The nanobody in these questions covers a surface formed by two helices and their neighboring loops on a bacterial sulfurtransferase of the TusA family. Prolines and leucines make an apolar patch there, with lysines along one side and aspartate and asparagine on another. All structures and outcomes here are computed, and no affinity measurement backs them up.

Target: MDLTNINPEQLLNTCGLTCPMPLLKTKKFLKGMKEGQILEIHGNDPGSKNDIPAWGNKNGNEFLGMSDIDDGVTRYFIKKG

Starting nanobody: QVQLVESGGGLVQPGGSLRLSCAASRSISSFFYVGWYRQAPGKERESVASHHSAGRIEYADSVKGRFTISRDNAKNTVYLQMNSLKPEDTAVYYCTTASFDEDHASWGQGTQVTVSS

Modelled complex:
Amino acid sequence: MDLTNINPEQLLNTCGLTCPMPLLKTKKFLKGMKEGQILEIHGNDPGSKNDIPAWGNKNGNEFLGMSDIDDGVTRYFIKKG
Amino acid sequence: QVQLVESGGGLVQPGGSLRLSCAASRSISSFFYVGWYRQAPGKERESVASHHSAGRIEYADSVKGRFTISRDNAKNTVYLQMNSLKPEDTAVYYCTTASFDEDHASWGQGTQVTVSS
Repeated sequence: MDLTNINPEQLLNTCGLTCPMPLLKTKKFLKGMKEGQILEIHGNDPGSKNDIPAWGNKNGNEFLGMSDIDDGVTRYFIKKG
Repeated sequence: QVQLVESGGGLVQPGGSLRLSCAASRSISSFFYVGWYRQAPGKERESVASHHSAGRIEYADSVKGRFTISRDNAKNTVYLQMNSLKPEDTAVYYCTTASFDEDHASWGQGTQVTVSS
């Protein structure tokens, strides 16, 4: 997936949080979003690199991809289903 | 809801060891996360150790090499072995779990660990 062409509707920053909090906040935030909207999530917790993709395709949602950026931060993209 | 009960806390001299236990009210094999947090007086809670369903284990830098998390799925119990304890390890230690089916983590009531010279 080419992440540079994704235009997310919302951004959730979870930097500074550790497992399980980044995923739990992501789940809660997505519940308030409309079908088809894309959420960008930022996090610096290494464990979330497993959690967020593992959950991101559940319940009709689509995990679009992830990429690492500076300072140990990872961006994740999930389309609300 | 899962109920979590911690035990094994107490008073110990610096350099000592304690083993914390966390008994869960139902199977922990389905949780994507089990772990330990701690909170010292006047400080925010911080993650100490985590054990993911995929087998990945993470520790806070301040406890690496001294603490070991493990789980026994047959006994629905999570452990934290704490060695080479230091006064800065003094805190209430909380067992925590999370499942994909719920929006909130489950927390125990905590067990006090005091390391005093």

Numbering runs sequentially along each chain, without an antibody numbering scheme. Mutations are always in the binder. At the start, its CDR1 residues F32 and Y33 lie around target P20, while H52 in CDR2 hydrogen-bonds to target D51. In CDR3, A98 meets target P20 and L24, F100 lies against target L23, W55 and K58, and D103 pairs with target K31. Framework residues Y37, S47 and W107 cover target T18, C19 and M21. Each mutant is built on and compared with the reference, the best design so far.

If we introduce F32A, Y33N and H104Y, does binding go down?

Prediction: Yes, it drops sharply, and no reliable pose emerges. In the reference, F32 rests against target P20, L23 and D51, and Y33 against target C19 and P20, while H104 only grazes the target. Removing both CDR1 rings probably strips the apolar patch of its cover.

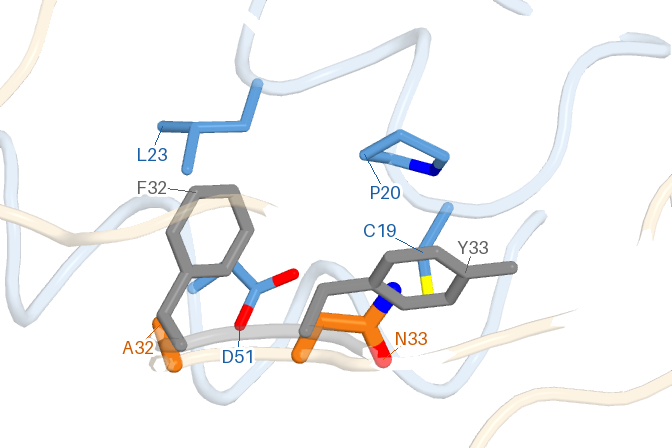
Y33N and F32A near target C19, P20, L23 and D51, with old side chains gray, new ones orange and target residues blue. The close-ups each come from a single predicted structure, whose polar contacts are dashed; the discussion ignores those that don't recur across predictions.

Will F32L, H52T and A98I let the binder engage the target more strongly?

Prediction: No, far less strongly, with no dependable placement. Leucine lacks the flat face of F32, threonine may be too short to reach target D51 as H52 does, and isoleucine adds bulk where A98 meets target P20 and L24. Any of these could be responsible.

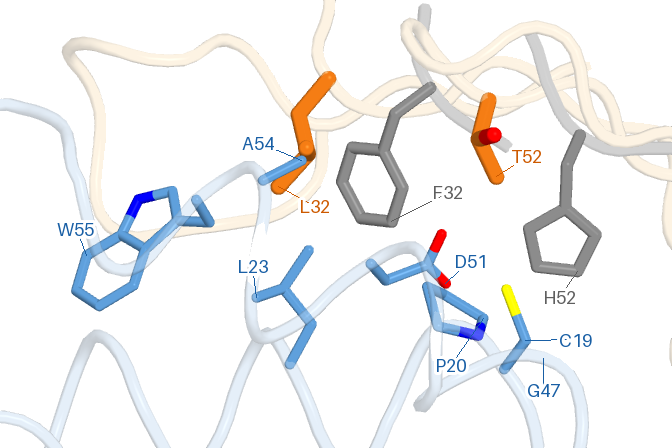
F32L and H52T near target C19, P20, L23 and D51.

Sort the mutant with H52Y, R56K and E102R into one of three bins: stronger binder, weaker binder, or no change.

Prediction: Much weaker binder, without a credible pose. R56 only skims the target, and E102 bonds to target K27 through its backbone, which arginine shares. Suspicion therefore falls on H52Y, whose longer side chain may not fit beside target C19, G47 and D51.

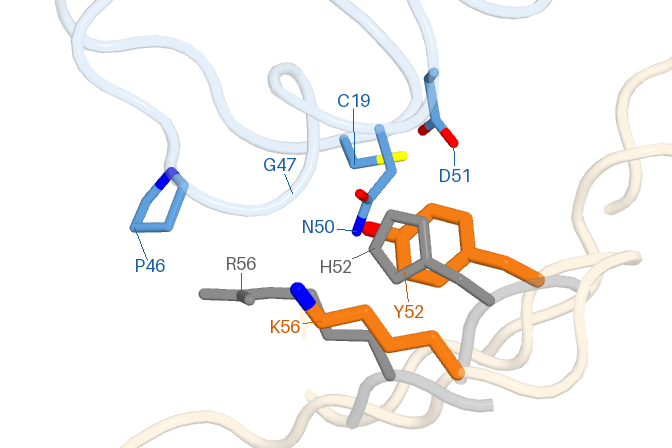
H52Y and R56K near target C19, P46, G47, N50 and D51.

If we introduce F32H, R56I and F100Y, does binding go down?

Prediction: No, it holds about steady. H32 only brushes target L23 and D51 and leaves P20, while I56 stays marginal. Y100 keeps the phenylalanine's contacts and adds hydrogen bonds to target N50, D51 and W55. Gains there may offset the looser fit in CDR1. The starting design remains the reference.

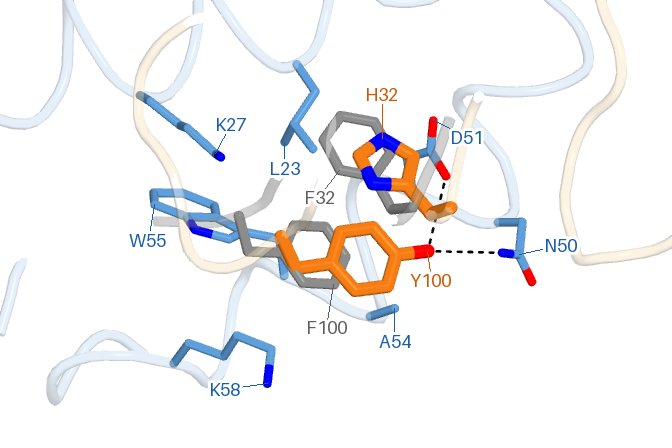
F100Y and F32H near target L23, N50, D51, W55 and K58.

Will R56P, E102R and H104D let the binder engage the target more strongly?

Prediction: Yes, more strongly. Where H104 grazed target L24 and K28, D104 forms a salt bridge with K28, a plausible source of the gain. R102 keeps the backbone bond to target K27. P56 makes no lasting contact, but binder E58 now meets target P46. All three mutations pass into the new reference.

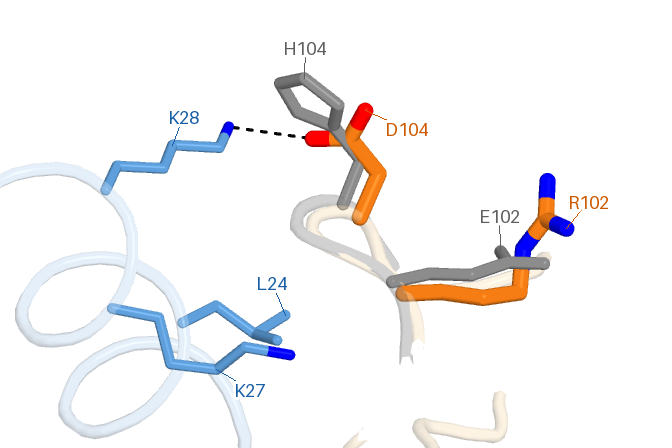
E102R and H104D near target L24, K27 and K28.

Where does the mutant with P56F and D101H belong: stronger binder, weaker binder, or no change?

Prediction: Stronger binder. F56 lays its ring against target G47 and N50, which proline did not hold. Nearby, binder S53 gains hydrogen bonds to N50 and H52 settles against target D51. Position 101 only skims target K27 before and after, so a better seated CDR2 is the likelier explanation. Both mutations join the reference.

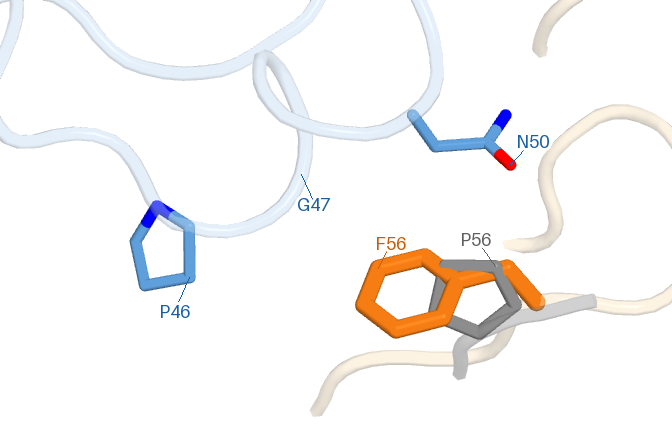
P56F near target P46, G47 and N50.

If we introduce S53R, E58N and D104E, does binding go down?

Prediction: Yes, it drops. R53 gives up the serine's hydrogen bonds to target N50 and brings a positive charge close to target K58. N58 loosens the contact with target P46. E104 preserves the salt bridge to target K28 and D103 gains one to K27, so the cost probably arises in CDR2.

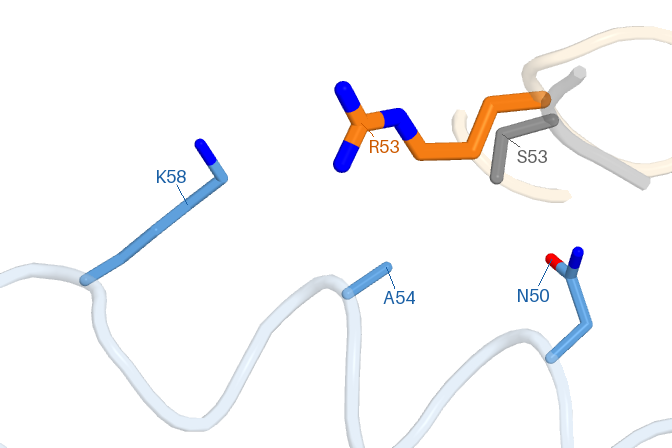
S53R near target N50, A54 and K58.

Will F32R, F100R and R102G let the binder engage the target more strongly?

Prediction: No, far less strongly, and the complex has no trustworthy arrangement. Both phenylalanines lie against target L23, with F100 also reaching target W55 and K58. Arginines would put positive charge on an apolar patch bordered by lysines. Glycine may also loosen the backbone that bonds to target K27.

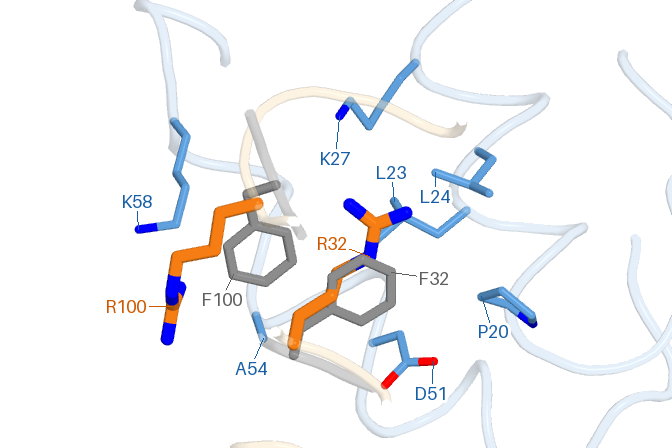
F100R and F32R, laid onto the reference pose, near target P20, L23, K27 and K58.

Sort the mutant with S99Q, F100Y and R102E: stronger binder, weaker binder, or no change?

Prediction: Stronger binder, though the contacts do little to explain why. Y100 lies against target L23, W55 and K58 much as phenylalanine did, without the extra hydrogen bonds seen earlier. Q99 touches the target only lightly, while F32 and A98 gain packing against target L24. E102 keeps the backbone bond to target K27, and its charge may suit the lysines better. All three mutations enter the reference.

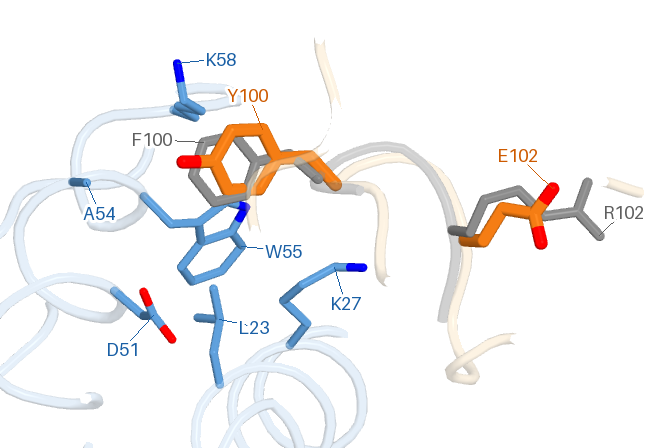
F100Y and R102E near target L23, K27, W55 and K58.

If we introduce T96Y, A98L and D103P, does binding go down?

Prediction: Yes, steeply, leaving no reliable pose. T96 grazes target P20 and A98 sits against P20 and L24, so larger residues may crowd that spot. Proline also removes the carboxylate with which D103 pairs with target K31, and it constrains the CDR3 backbone.

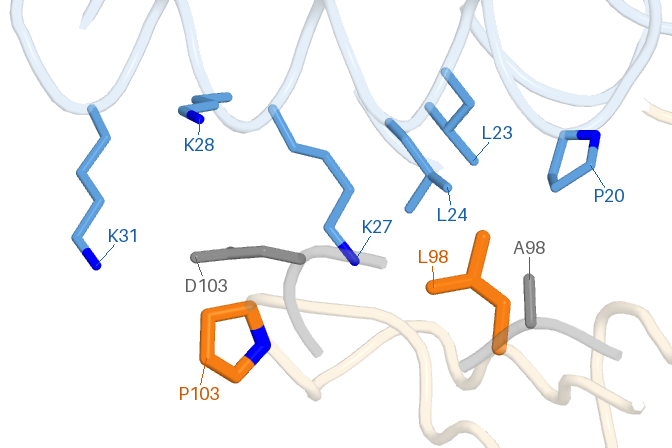
A98L and D103P near target P20, L24, K28 and K31.

Will A54S, E58N and D104E let the binder engage the target more strongly?

Prediction: No, about as strongly. Binder position 54, previously out of contact, now hydrogen-bonds to target N50, while S53 loses its bonds to that residue. N58 gives up a hydrogen bond to the target G47 backbone and most contact with P46, but removes a like charge near target D45. E104 makes no salt bridge to target K28 this time. The trades appear to cancel, and the reference stays.

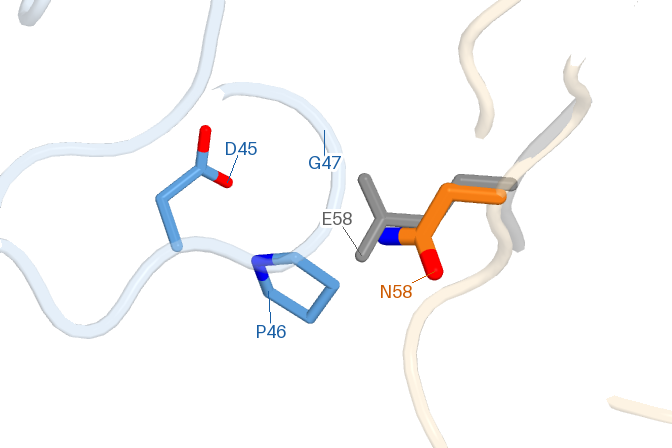
E58N near target D45, P46 and G47.

Which bin fits F32D, Y33W and E58P: stronger binder, weaker binder, or no change?

Prediction: Much weaker binder, with no convincing placement. Aspartate at 32 would face apolar target P20, L23 and L24 and the like charge of D51. Tryptophan is bulkier than Y33 and lacks its hydroxyl, so it may lose the bond to the target C19 backbone. Proline cannot supply the E58 side-chain bond to target G47.

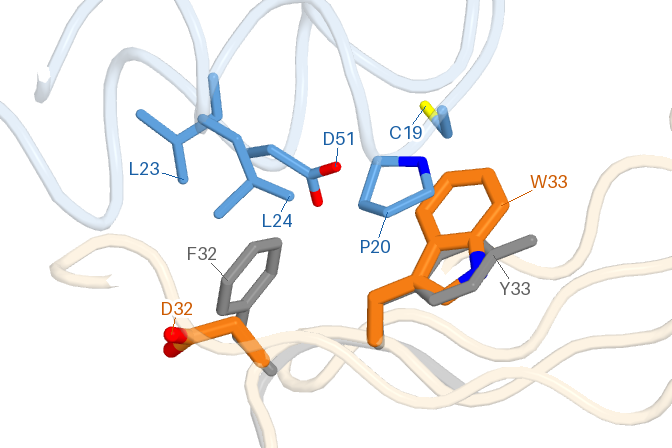
F32D and Y33W, laid onto the reference pose, near target C19, P20, L23 and D51.

If we introduce F32L and D103S, does binding go down?

Prediction: Yes, it falls a long way, and the pose becomes uncertain. Serine cannot replace the D103 salt bridge to target K31. Leucine keeps position 32 apolar but may cover target P20, L23 and L24 less well than a ring. This is the second such result with F32L, though it never appears alone.

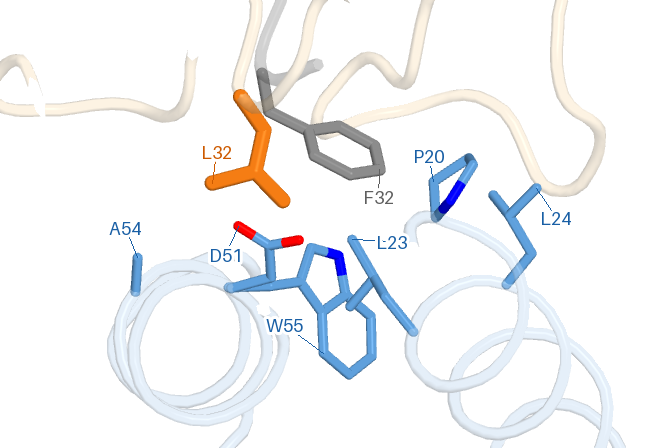
F32L near target P20, L23, L24 and D51.

Will H52D, S53R and E58N let the binder engage the target more strongly?

Prediction: No, far less strongly, with no dependable pose. E58N appeared in a neutral mutant, and together with S53R in one that kept its pose. That points toward H52D, which replaces a hydrogen-bond partner of target D51 with a charge that should repel it.

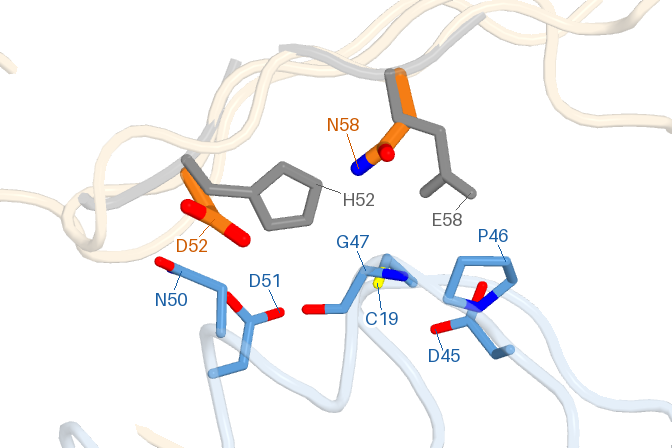
H52D and E58N, laid onto the reference pose, near target D45, P46, G47 and D51.

Sort the mutant with S53Y and A98L: stronger binder, weaker binder, or no change?

Prediction: Much weaker binder, lacking a credible pose. Both mutations enlarge small residues that already reach the target: S53 bonds to target N50, and A98 meets target P20 and L24. Crowding at either site could keep the loops from seating.

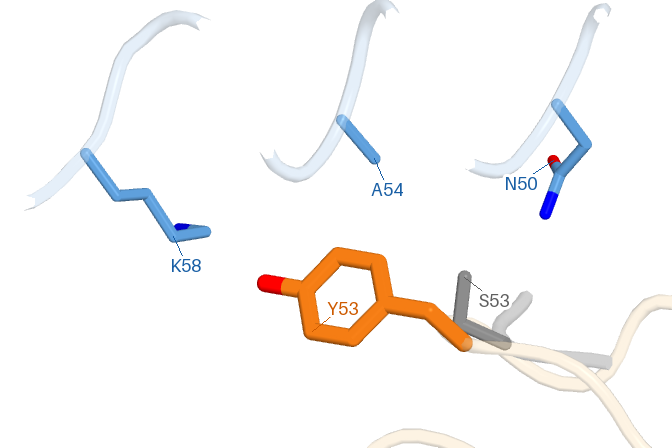
S53Y near target N50, A54 and K58.

If we introduce F32W, Y100S and E102S, does binding go down?

Prediction: Yes, it drops sharply, and the binder shifts. W32 still covers target P20 and L23 and adds a hydrogen bond to D51. S100, however, loses the tyrosine's hold on target L23, W55 and K58, and both 100 and 102 lose their backbone bonds to target K27. Binder Y33, Y37 and S53 also shed hydrogen bonds, despite some new contacts elsewhere. The missing ring at 100 is the likeliest cause.

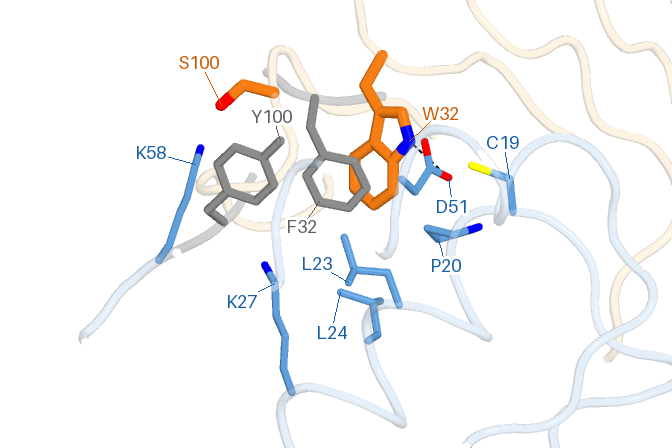
F32W and Y100S near target P20, L23, K27, D51 and K58.

Will S53R and F56I let the binder engage the target more strongly?

Prediction: No, far less strongly. R53 finds no lasting contact in place of the serine's bonds to target N50, and I56 only brushes that same asparagine, which F56 lay against. With both weakened, CDR2 seems to lose its grip on this edge of the site.

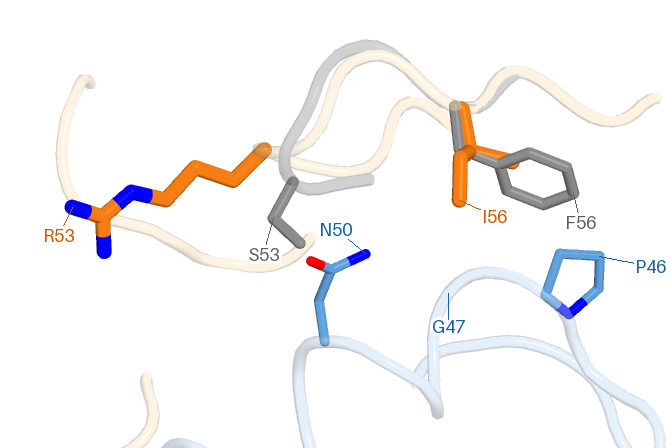
S53R and F56I near target P46, G47 and N50, with the old binder laid onto the new pose.

Where do A98W and D103E place the design: stronger binder, weaker binder, or no change?

Prediction: Much weaker binder, with no reliable placement. Glutamate keeps the charge that pairs with target K31, although its extra length could disturb the geometry. Tryptophan is the more drastic change, and probably finds no room where A98 meets target P20 and L24.

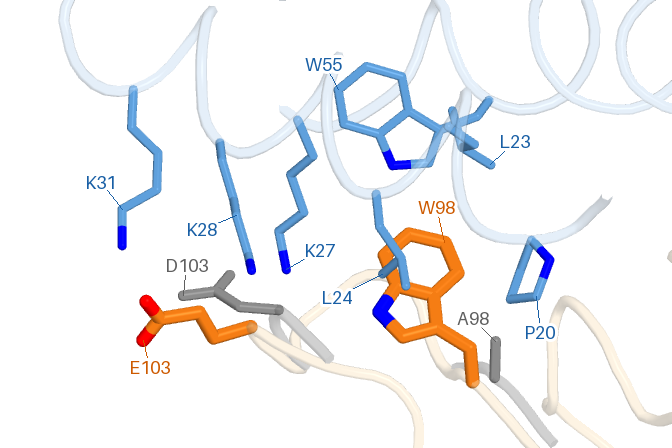
A98W and D103E near target P20, L24, K28 and K31.

If we introduce Y33K, S53T and F56G, does binding go down?

Prediction: Yes, it drops greatly, and no trustworthy pose remains. Lysine removes the ring that covers target C19 and P20, and glycine removes the one against target N50. Threonine keeps a hydroxyl at 53 but adds a branch. Their separate effects cannot be told apart.

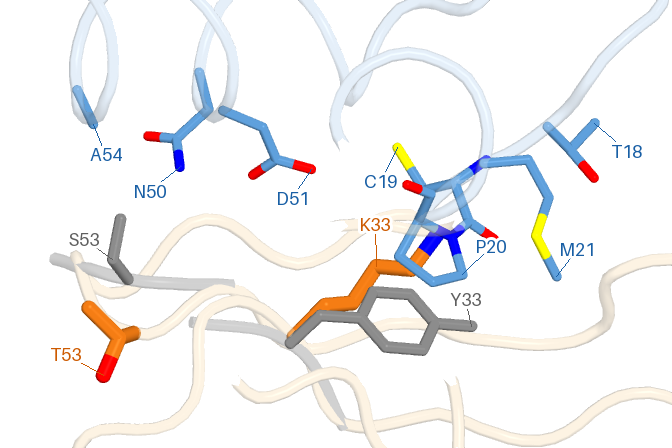
S53T and Y33K, laid onto the reference pose, near target C19, P20 and N50.

The best design overall is the reference established by S99Q, F100Y and R102E. It differs from the start by R56F, S99Q, F100Y, D101H and H104D, with E102 restored. It is predicted to bind far better than the starting nanobody, and its modelled interface is confident.

Final nanobody: QVQLVESGGGLVQPGGSLRLSCAASRSISSFFYVGWYRQAPGKERESVASHHSAGFIEYADSVKGRFTISRDNAKNTVYLQMNSLKPEDTAVYYCTTAQYHEDDASWGQGTQVTVSS

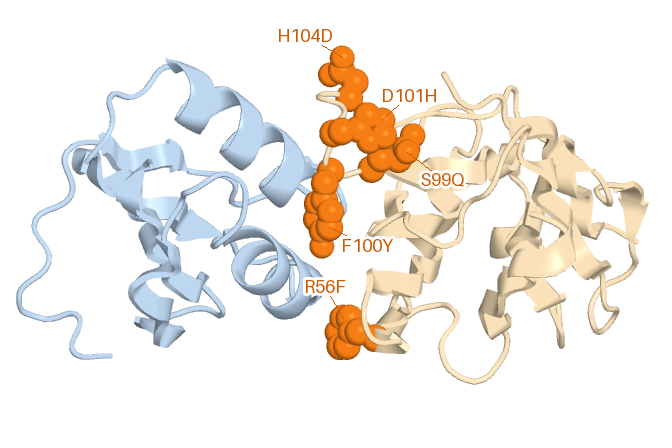
The whole final complex, with the target pale blue, the binder pale orange and side chains that differ from the start as orange spheres.

What does this target want from a binder? Since mutations always came in groups, each preference is an inference. The predictions favor aromatic cover for the apolar patch: binder F32 over target P20, L23 and L24, Y33 over target C19 and P20, and tyrosine or phenylalanine at 100 against target L23, W55 and K58. Beside them they favor a small alanine at 98.

Along the target's lysines, they favor aspartates at binder 103 and 104, pairing with K31 and K28, and a CDR3 backbone that bonds to K27 at 100 and 102. On the polar side, they favor binder H52 against target D51, with a small hydrogen-bonding S53 and an aromatic F56 at target N50. Binder positions 54, 58, 102 and 104 accept some variation, while the framework contacts of Y37, S47 and W107 go untested.

The predictions argue against non-aromatic residues at binder 32 or 100, replacing Y33, H52 or D103, enlarging 53 or 98, and bringing like charges up to target D51 or K58.